# Antibody substitutions at the surface of a DksA/TraR zinc finger protein

The target is a bacterial zinc finger DksA/TraR C4-type domain-containing protein.

Target sequence: MDSLAREARDALVQRGERLRSRARPPPSVPEPGSLLSEAERQELLDIDAALQRIAGGQFGRCERCGGAMGRHRLRAIPEARYCMTCATLGR

Starting antibody Fv, numbered sequentially along each chain: VH: EVQLLESGGGLVQPGGSLRLSCAASGFTFSDYVMSWVRQAPGKGLEWVSSIAWKHGLAYYADSVKGRFTISRDNSKNTLYLQMNSLRAEDTAVYYCARELILVKGSSKYLDVWGQGTTVTVSS VL: QAVLTQPASLSASPGASASLTCTLRSGISVYLYNIYWYQQKPGSPPQYLLRYFSDSYKQQGSGVPSRFSGSKDASANAGILLISGLQSEDEADYYCMILYSIRLVFGGGTKLTVL

The predicted pose of the binder on its target:
């Protein structure tokens, strides 16, 4: 579990840096982050939240039910906030 | 009708303890993340703590971490806040609130609030 | 250096519009966040008004009149609550909120007076 969290942290840092690099506007663009889609903006927020959960020792816990998320899900989506069950409930 | 009713507020000396309760009715309590938010006299709103609908996952504001414990009893439709080592700056109206979570887009907000219970920490 | 800054007060006439601002701290871009708004009348708990992320991703609270709307001013790094056609019952305290990581962070609130 510590190694999965470390692996996730490293991947999330690199993905976050990549997204922020693409978001950096040229001098003529008036809005920061204007080059990111709505989905990419949401992804960046989820990445930052996941890094905070890792730092706080809460990595891999569903924000809705509190249950542990599976290792397969966490490897595929280390930024996941919700387990599969809660993600499908729509509330 | 969805309702939240806080109780357990009162006057307590610094260093003391108090336990707040929030009785929920009119909805399936066990399906919701619940929060405590406080408001000091004449001041704004401050988030205190939230707890997931089961499995005991909770998070806290830095100002209360280590002193306050949020808990819930889903069989009694009741949310609790155990407050220890109370300080004068903990003086506030404490609101119980229900979180509505929109999983798509990762948004959430406090859609139902109780009327609040007053905690006064004074010597 | 508060995360969210709101002016302490604002006055406007009945029938006019009020524009309430919620400015994010330097280094935190309003462009990336949902901005949530709450209304609180004296002696009552807050009530949820609306959320604004973008024109394509926004949500009005249940029963909230359409004269309440959200927007963003990117050059000021601020969320905006616009209340048009002001009525006397709109006199209240207004709070903005963001989900900052796992935390709910509120602004200091604006007291709106309708004269």
């Amino acid at each position: 579990m510590d190694s999965l969290a470390r692996e996730a942290r490293d991947a999330l840092v690199q993905r976050g840096e990549r997204l922020r690099s693409r978001a950096r506007p040229p001098p003529s663009v008036p809005e920061p982050g204007s080059l990111l889609s709505e989905a990419e903006r949401q992804e960046l927020l989820d990445i930052d939240a996941a890094l905070q959960r890792i730092a706080g020792g809460q990595f891999g816990r569903c924000e809705r039910c509190g249950g542990a998320m599976g290792r397969h899900r966490l490897r595929a989506i280390p930024e996941a906030r919700y387990c599969m069950t809660c993600a499908t409930l729509g509330r | 009708e969805v309702q939240l009713l806080e109780s357990g507020g009162g006057l307590v000396q610094p260093g003391g303890s108090l336990r707040l309760s929030c009785a929920a009715s009119g909805f399936t309590f066990s399906d919701y993340v619940m929060s405590w938010v406080r408001q000091a006299p004449g001041k704004g709103l401050e988030w205190v703590s939230s707890i997931a609908w089961k499995h005991g996952l909770a998070y806290y504001a830095d100002s209360v971490k280590g002193r306050f414990t949020i808990s819930r009893d889903n069989s009694k439709n009741t949310l609790y806040l155990q407050m220890n080592s109370l300080r004068a700056e903990d003086t506030a109206v404490y609101y119980c609130a229900r979180e509505l979570i929109l999983v798509k887009g990762s948004s959430k907000y406090l859609d139902v609030w109780g009327q609040g219970t007053t905690v006064t920490v004074s010597s | 250096q508060a995360v969210l800054t709101q002016p302490a007060s604002l006055s406007a006439s009945p029938g006019a519009s009020a524009s309430l601002t919620c400015t994010l701290r330097s280094g935190i871009s309003v462009y990336l966040y949902n901005i949530y708004w709450y209304q609180q009348k004296p002696g009552s708990p807050p009530q949820y008004l609306l959320r604004y992320f973008s024109d394509s991703y926004k949500q009005q609270g249940s029963g909230v009149p359409s004269r309440f709307s959200g927007s963003k001013d990117a050059s000021a790094n601020a969320g905006i609550l616009l209340i048009s056609g002001l009525q006397s019952e709109d006199e209240a305290d207004y709070y903005c909120m963001i989900l900052y990581s796992i935390r709910l962070v509120f602004g200091g609130g604006t007291k709106l007076t309708v004269l």

Every structure and binding effect described here is a computed prediction, and nothing has been measured.

## 1. Heavy-chain position 52

What happens if we change A to L at heavy-chain position 52, in CDR-H2? The substitution is predicted to weaken binding greatly, so the starting design remains the running best. The methyl group of heavy-chain A52 rests against C65 in a target loop. With leucine, the antibody cannot be placed reliably on the target, perhaps because the branched side chain needs too much room.

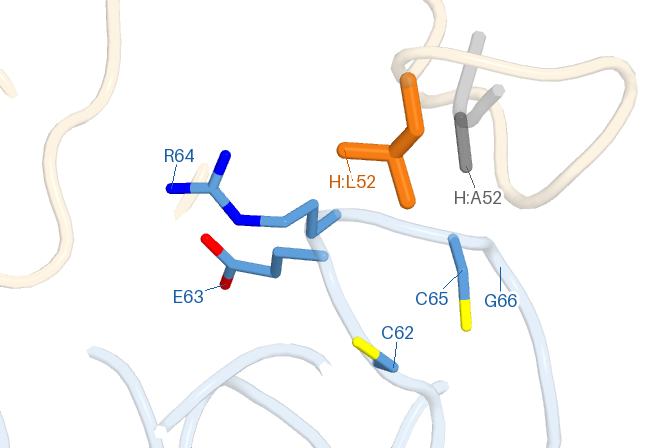
A to L at heavy-chain position 52, with the old side chain gray, the new one orange and target residues C62 to G66 blue. These views use one predicted model apiece and draw its polar contacts as dashes; only those that persist from model to model count as bonds in the text.

## 2. Heavy-chain position 52

How does a flat ring fare, with A to Y at the same position? Predicted affinity decreases sharply, and alanine stays. Again there is no trustworthy pose to inspect. Since both an aliphatic and an aromatic replacement do badly, size is the likely problem.

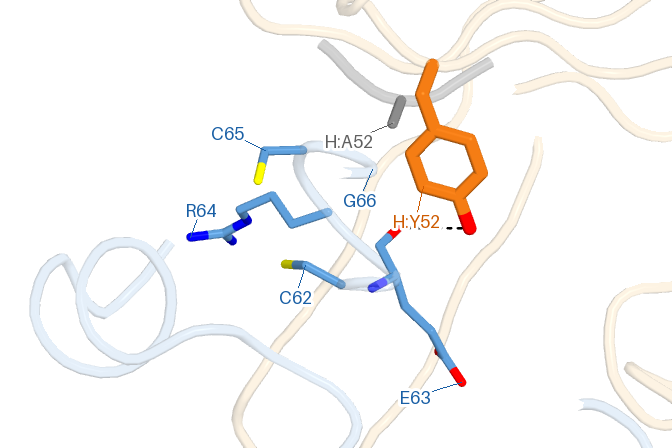
A to Y at heavy-chain position 52, with target residues C62 to G66.

## 3. Heavy-chain position 55

What if we remove a CDR-H2 side chain, changing H to G at heavy-chain position 55? This is predicted to strengthen binding, and the variant becomes the running best.

Histidine lies against target C65, G66 and G67 and has a backbone hydrogen bond to R61, whereas glycine only grazes C65. Some contacts elsewhere also disappear, but heavy-chain L57 and Y59 now meet target E63, the tyrosine through a hydrogen bond as well as packing. Small, flexible glycine may let its neighbours settle more favorably.

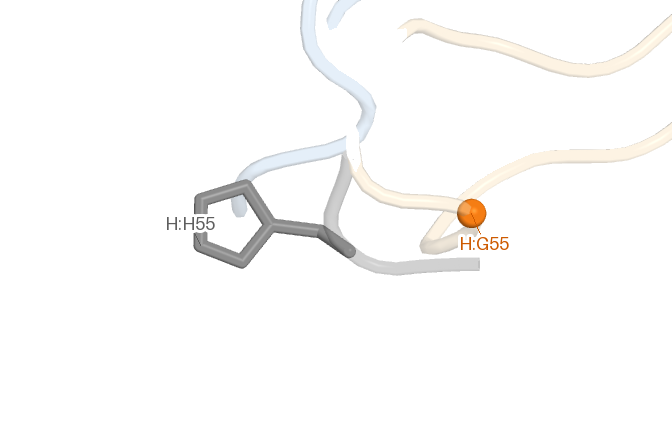
H to G at heavy-chain position 55, with the old binder laid onto the new pose.

## 4. Light-chain position 99

What would you expect from L to Y at light-chain position 99, in CDR-L3? The modelled interface deteriorates, so leucine is kept. Leucine brushes target R81, while tyrosine finds no stable partner. Heavy-chain V103 gains packing with target A87, but heavy-chain S106 loses its packing with target R81, as does light-chain L32 with target L44. The bulkier ring may disturb the surrounding loops.

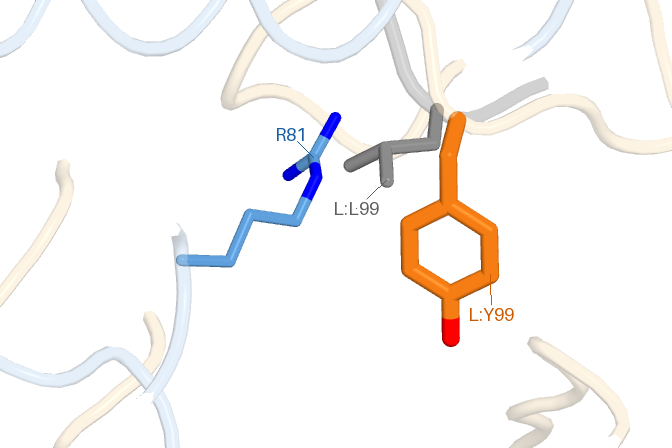
L to Y at light-chain position 99, with target R81.

## 5. Heavy-chain positions 54 and 56, light-chain position 56

Suppose we combine K to L at heavy-chain position 54 and G to R at heavy-chain position 56, both in CDR-H2, with S to R at light-chain position 56, in CDR-L2. What follows? The combination is predicted to be strongly deleterious and is dropped.

Heavy-chain L54 preserves lysine's packing and backbone hydrogen bond with target C65. Heavy-chain R56 packs against target G66 but brings a positive charge close to target R61, both of which glycine only skims. Light-chain R56 loses serine's hydrogen bond to target E38. Repulsion and the lost bond are plausible causes, though we cannot separate the substitutions.

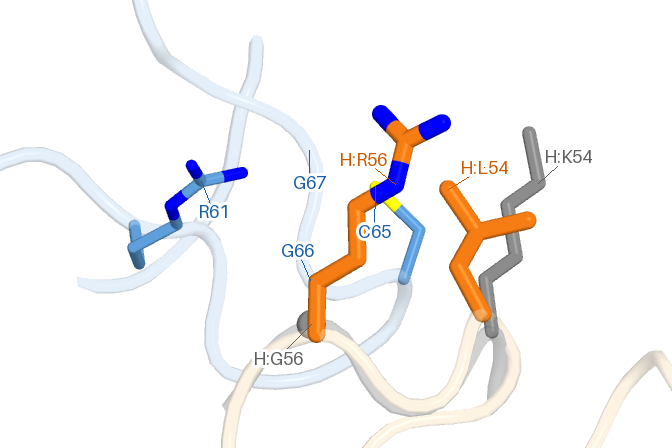
K to L at heavy-chain position 54 and G to R at heavy-chain position 56, with target R61, C65, G66 and G67.

## 6. Light-chain position 53

Does adding a hydroxyl matter, with F to Y at light-chain position 53 in CDR-L2? It is predicted to be neutral, and the running best stands. Phenylalanine lies against E38 and R41 on a target helix. Tyrosine keeps the R41 packing and adds a hydrogen bond there, but leaves E38, which also loses its bond to light-chain S56. Gains and losses seem to cancel.

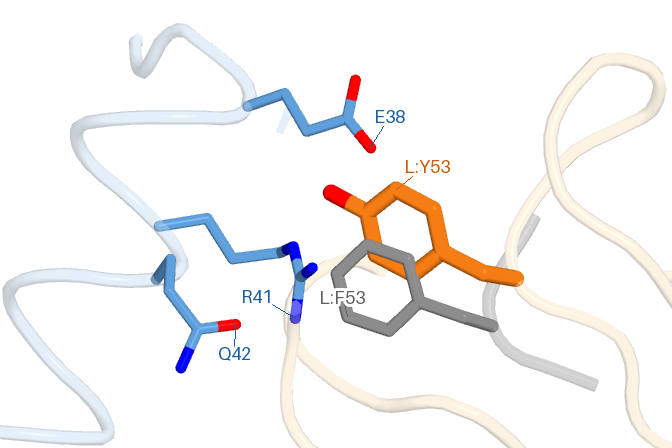
F to Y at light-chain position 53, with target E38, R41 and Q42.

## 7. Heavy-chain position 59

What does Y to Q at heavy-chain position 59, in CDR-H2, do? Predicted affinity decreases, and tyrosine stays. Its ring packs against target R53, Q58 and E63, and it hydrogen-bonds to E63. Glutamine, although polar, makes only glancing contact with Q58. New packing between light-chain S101 and target Q52 apparently does not compensate.

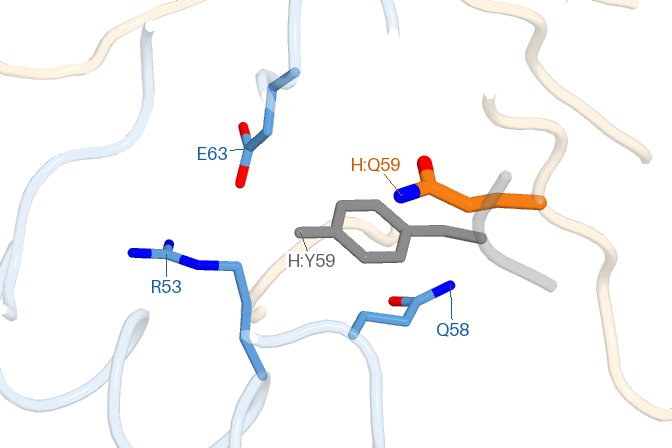
Y to Q at heavy-chain position 59, with target R53, Q58 and E63.

## 8. Light-chain positions 53, 99 and 101

How does the light chain respond to F to N at position 53 in CDR-L2, together with L to M at position 99 and S to F at position 101 in CDR-L3? The modelled interface improves, and all three enter the running best.

Light-chain N53 gives up the packing against target E38 and R41, and light-chain M99 remains marginal at target R81. Light-chain F101 trades serine's hydrogen bond to the backbone of target D48 for packing against D48 and Q52. Next door, light-chain I102 gains a backbone hydrogen bond to Q52. A closer fit along this helix may help, but no single substitution can take the credit.

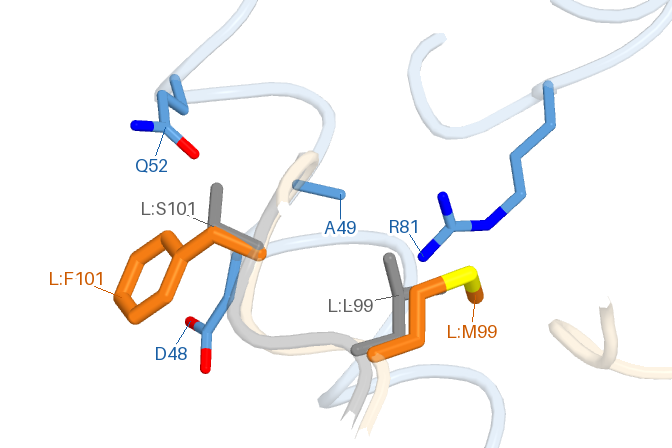
S to F at light-chain position 101 and L to M at light-chain position 99, with target D48, A49, Q52 and R81.

## 9. Heavy-chain position 53, light-chain positions 29 and 101

What about W to F at heavy-chain position 53 in CDR-H2, S to R at light-chain position 29 in CDR-L1, and F to Y at light-chain position 101? Predicted affinity is essentially unchanged, and none is retained.

Heavy-chain F53 keeps tryptophan's backbone bond with target R64 and its packing against R64 and C65, but no longer reaches C86. Light-chain R29 loses serine's contact with target P32, while light-chain Y101 packs as phenylalanine does. A new backbone hydrogen bond from heavy-chain D31 to target R64 may offset the losses.

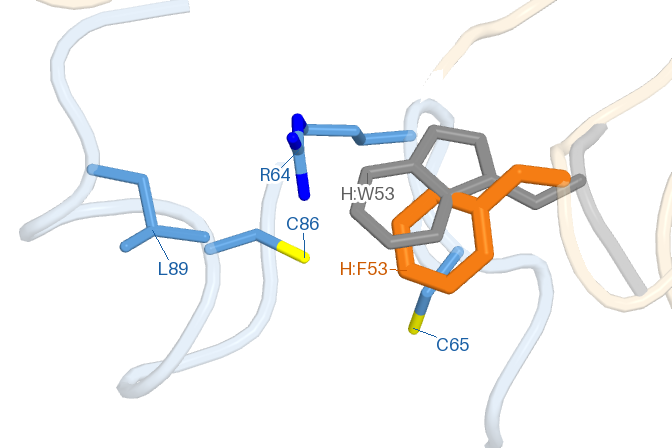
W to F at heavy-chain position 53, with target R64, C65, C86 and L89.

## 10. Light-chain position 31

What comes of a smaller ring in CDR-L1, with Y to H at light-chain position 31? The modelled interface holds about level, and tyrosine is kept. Tyrosine touches target E31, G33 and R41, and histidine only E31, while heavy-chain I101 gains a backbone hydrogen bond to target R64. The lost contacts may be worth little.

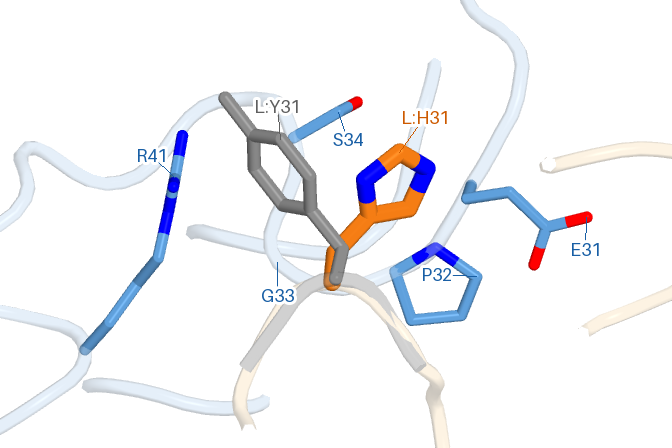
Y to H at light-chain position 31, with target E31 to S34 and R41.

## 11. Heavy-chain position 59

Where does Y to A at heavy-chain position 59 leave us? It is predicted to weaken binding and is set aside. Alanine retains neither the packing against target R53, Q58 and E63 nor the hydrogen bond to E63. Together with the glutamine variant, this suggests that the site rewards tyrosine's reach and broad surface, although neither variant separates the ring from its hydroxyl.

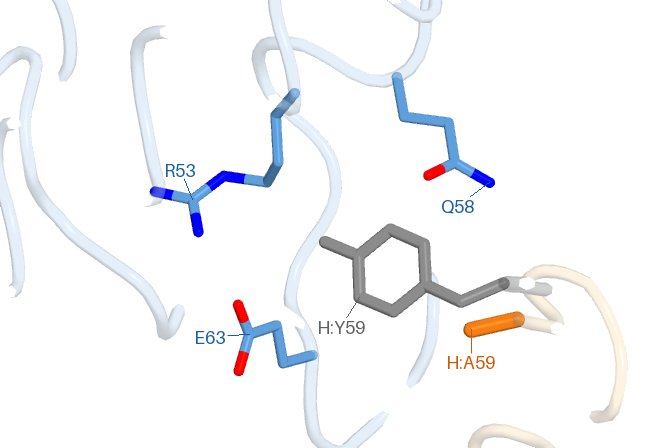
Y to A at heavy-chain position 59, with target R53, Q58 and E63.

## 12. Light-chain position 31

What if only the hydroxyl goes, with Y to F at light-chain position 31? The substitution is predicted to be neutral, leaving the running best as it is. Like histidine, phenylalanine keeps target E31 and lets go of G33 and R41, which supports the idea that those contacts are dispensable.

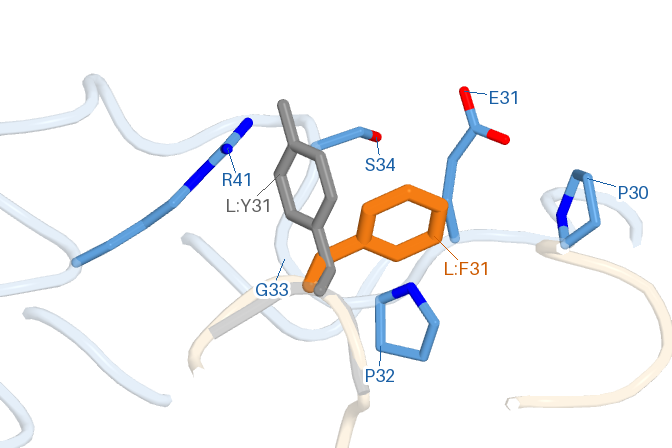
Y to F at light-chain position 31, with target P30 to S34 and R41.

## 13. Light-chain position 57

Which way does Y to N at light-chain position 57, in CDR-L2, move the design? Predicted affinity increases, making this variant the running best. Tyrosine scarcely meets target E38, whereas asparagine both packs against it and hydrogen-bonds to it. An amide is a good donor for a carboxylate, and the shorter side chain probably puts it at a suitable distance.

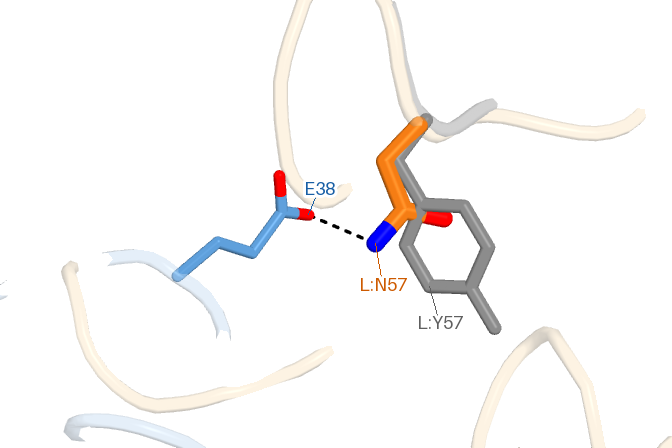
Y to N at light-chain position 57, with target E38.

## 14. Light-chain position 101

What happens when F to S at light-chain position 101 restores the starting residue? Predicted binding hardly changes, and phenylalanine stays. Serine recovers its hydrogen bond to the backbone of target D48 in place of the packing against D48 and Q52. Light-chain I102 loses its bond to Q52, and heavy-chain K54 its packing against target C65. Phenylalanine thus seems unnecessary in this background, which cautions against crediting it for variant 8.

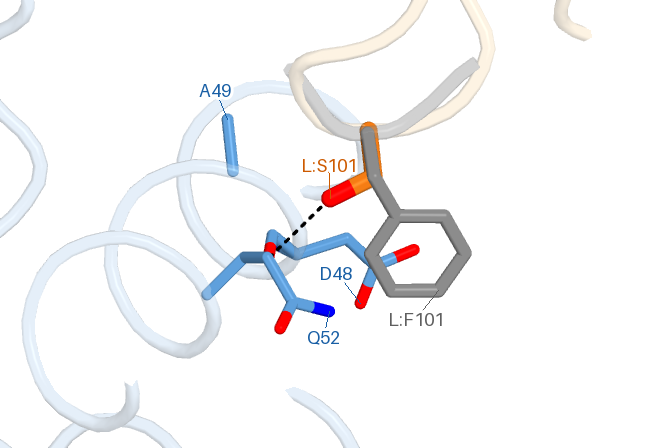
F to S at light-chain position 101, with target D48, A49 and Q52.

## 15. Heavy-chain positions 53 and 101, light-chain position 33

What is the joint effect of W to D at heavy-chain position 53, I to F at heavy-chain position 101 in CDR-H3, and Y to K at light-chain position 33 in CDR-L1? The modelled interface deteriorates severely, and the variant is discarded.

In the running best, the tryptophan covers target R64, C65 and C86 and hydrogen-bonds to the R64 backbone. The isoleucine meets target R64 and Y82, and the tyrosine rests on target L45. Introducing charges or extra bulk could spoil this packing, but with no dependable pose for the variant, the cause remains unresolved.

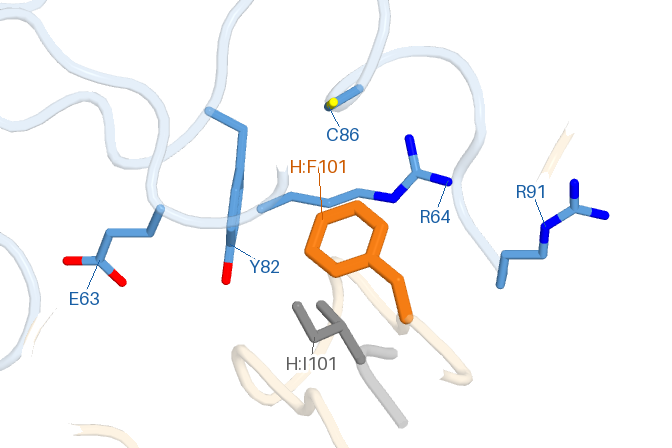
I to F at heavy-chain position 101, with target E63, R64, Y82, C86 and R91.

## What the predictions favor

The best design overall is variant 13, predicted to bind far more strongly than the start. It carries H to G at heavy-chain position 55 and, in the light chain, F to N at 53, Y to N at 57, L to M at 99 and S to F at 101.

Final sequence: VH: EVQLLESGGGLVQPGGSLRLSCAASGFTFSDYVMSWVRQAPGKGLEWVSSIAWKGGLAYYADSVKGRFTISRDNSKNTLYLQMNSLRAEDTAVYYCARELILVKGSSKYLDVWGQGTTVTVSS VL: QAVLTQPASLSASPGASASLTCTLRSGISVYLYNIYWYQQKPGSPPQYLLRYNSDSNKQQGSGVPSRFSGSKDASANAGILLISGLQSEDEADYYCMIMYFIRLVFGGGTKLTVL

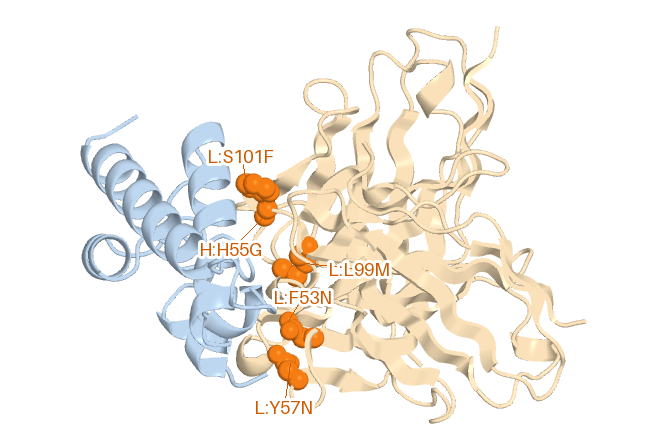
The whole final complex, with the target pale blue, the binder pale orange and side chains that differ from the start as orange spheres.

The predictions favor a heavy chain fitted closely to the target loop from Q58 to C65: small residues at heavy-chain positions 52 and 55, tyrosine at 59, and probably an aromatic ring at 53. Heavy-chain I101 and V103 add hydrophobic packing against target Y82, and heavy-chain K108 forms a salt bridge with target E63, though none of these is tested alone.

Along the target helix, the predictions favor a compact hydrogen-bond donor at light-chain position 57, facing target E38, while light-chain L32 and Y33 cover target L45. Light-chain position 31 accepts several rings, and light-chain position 101 accepts serine or phenylalanine.

The clearest things to avoid are bulk at heavy-chain position 52 and loss of heavy-chain Y59. The combined variants also argue, less firmly, against a positive charge beside target R61 and against charged replacements for heavy-chain W53 and light-chain Y33.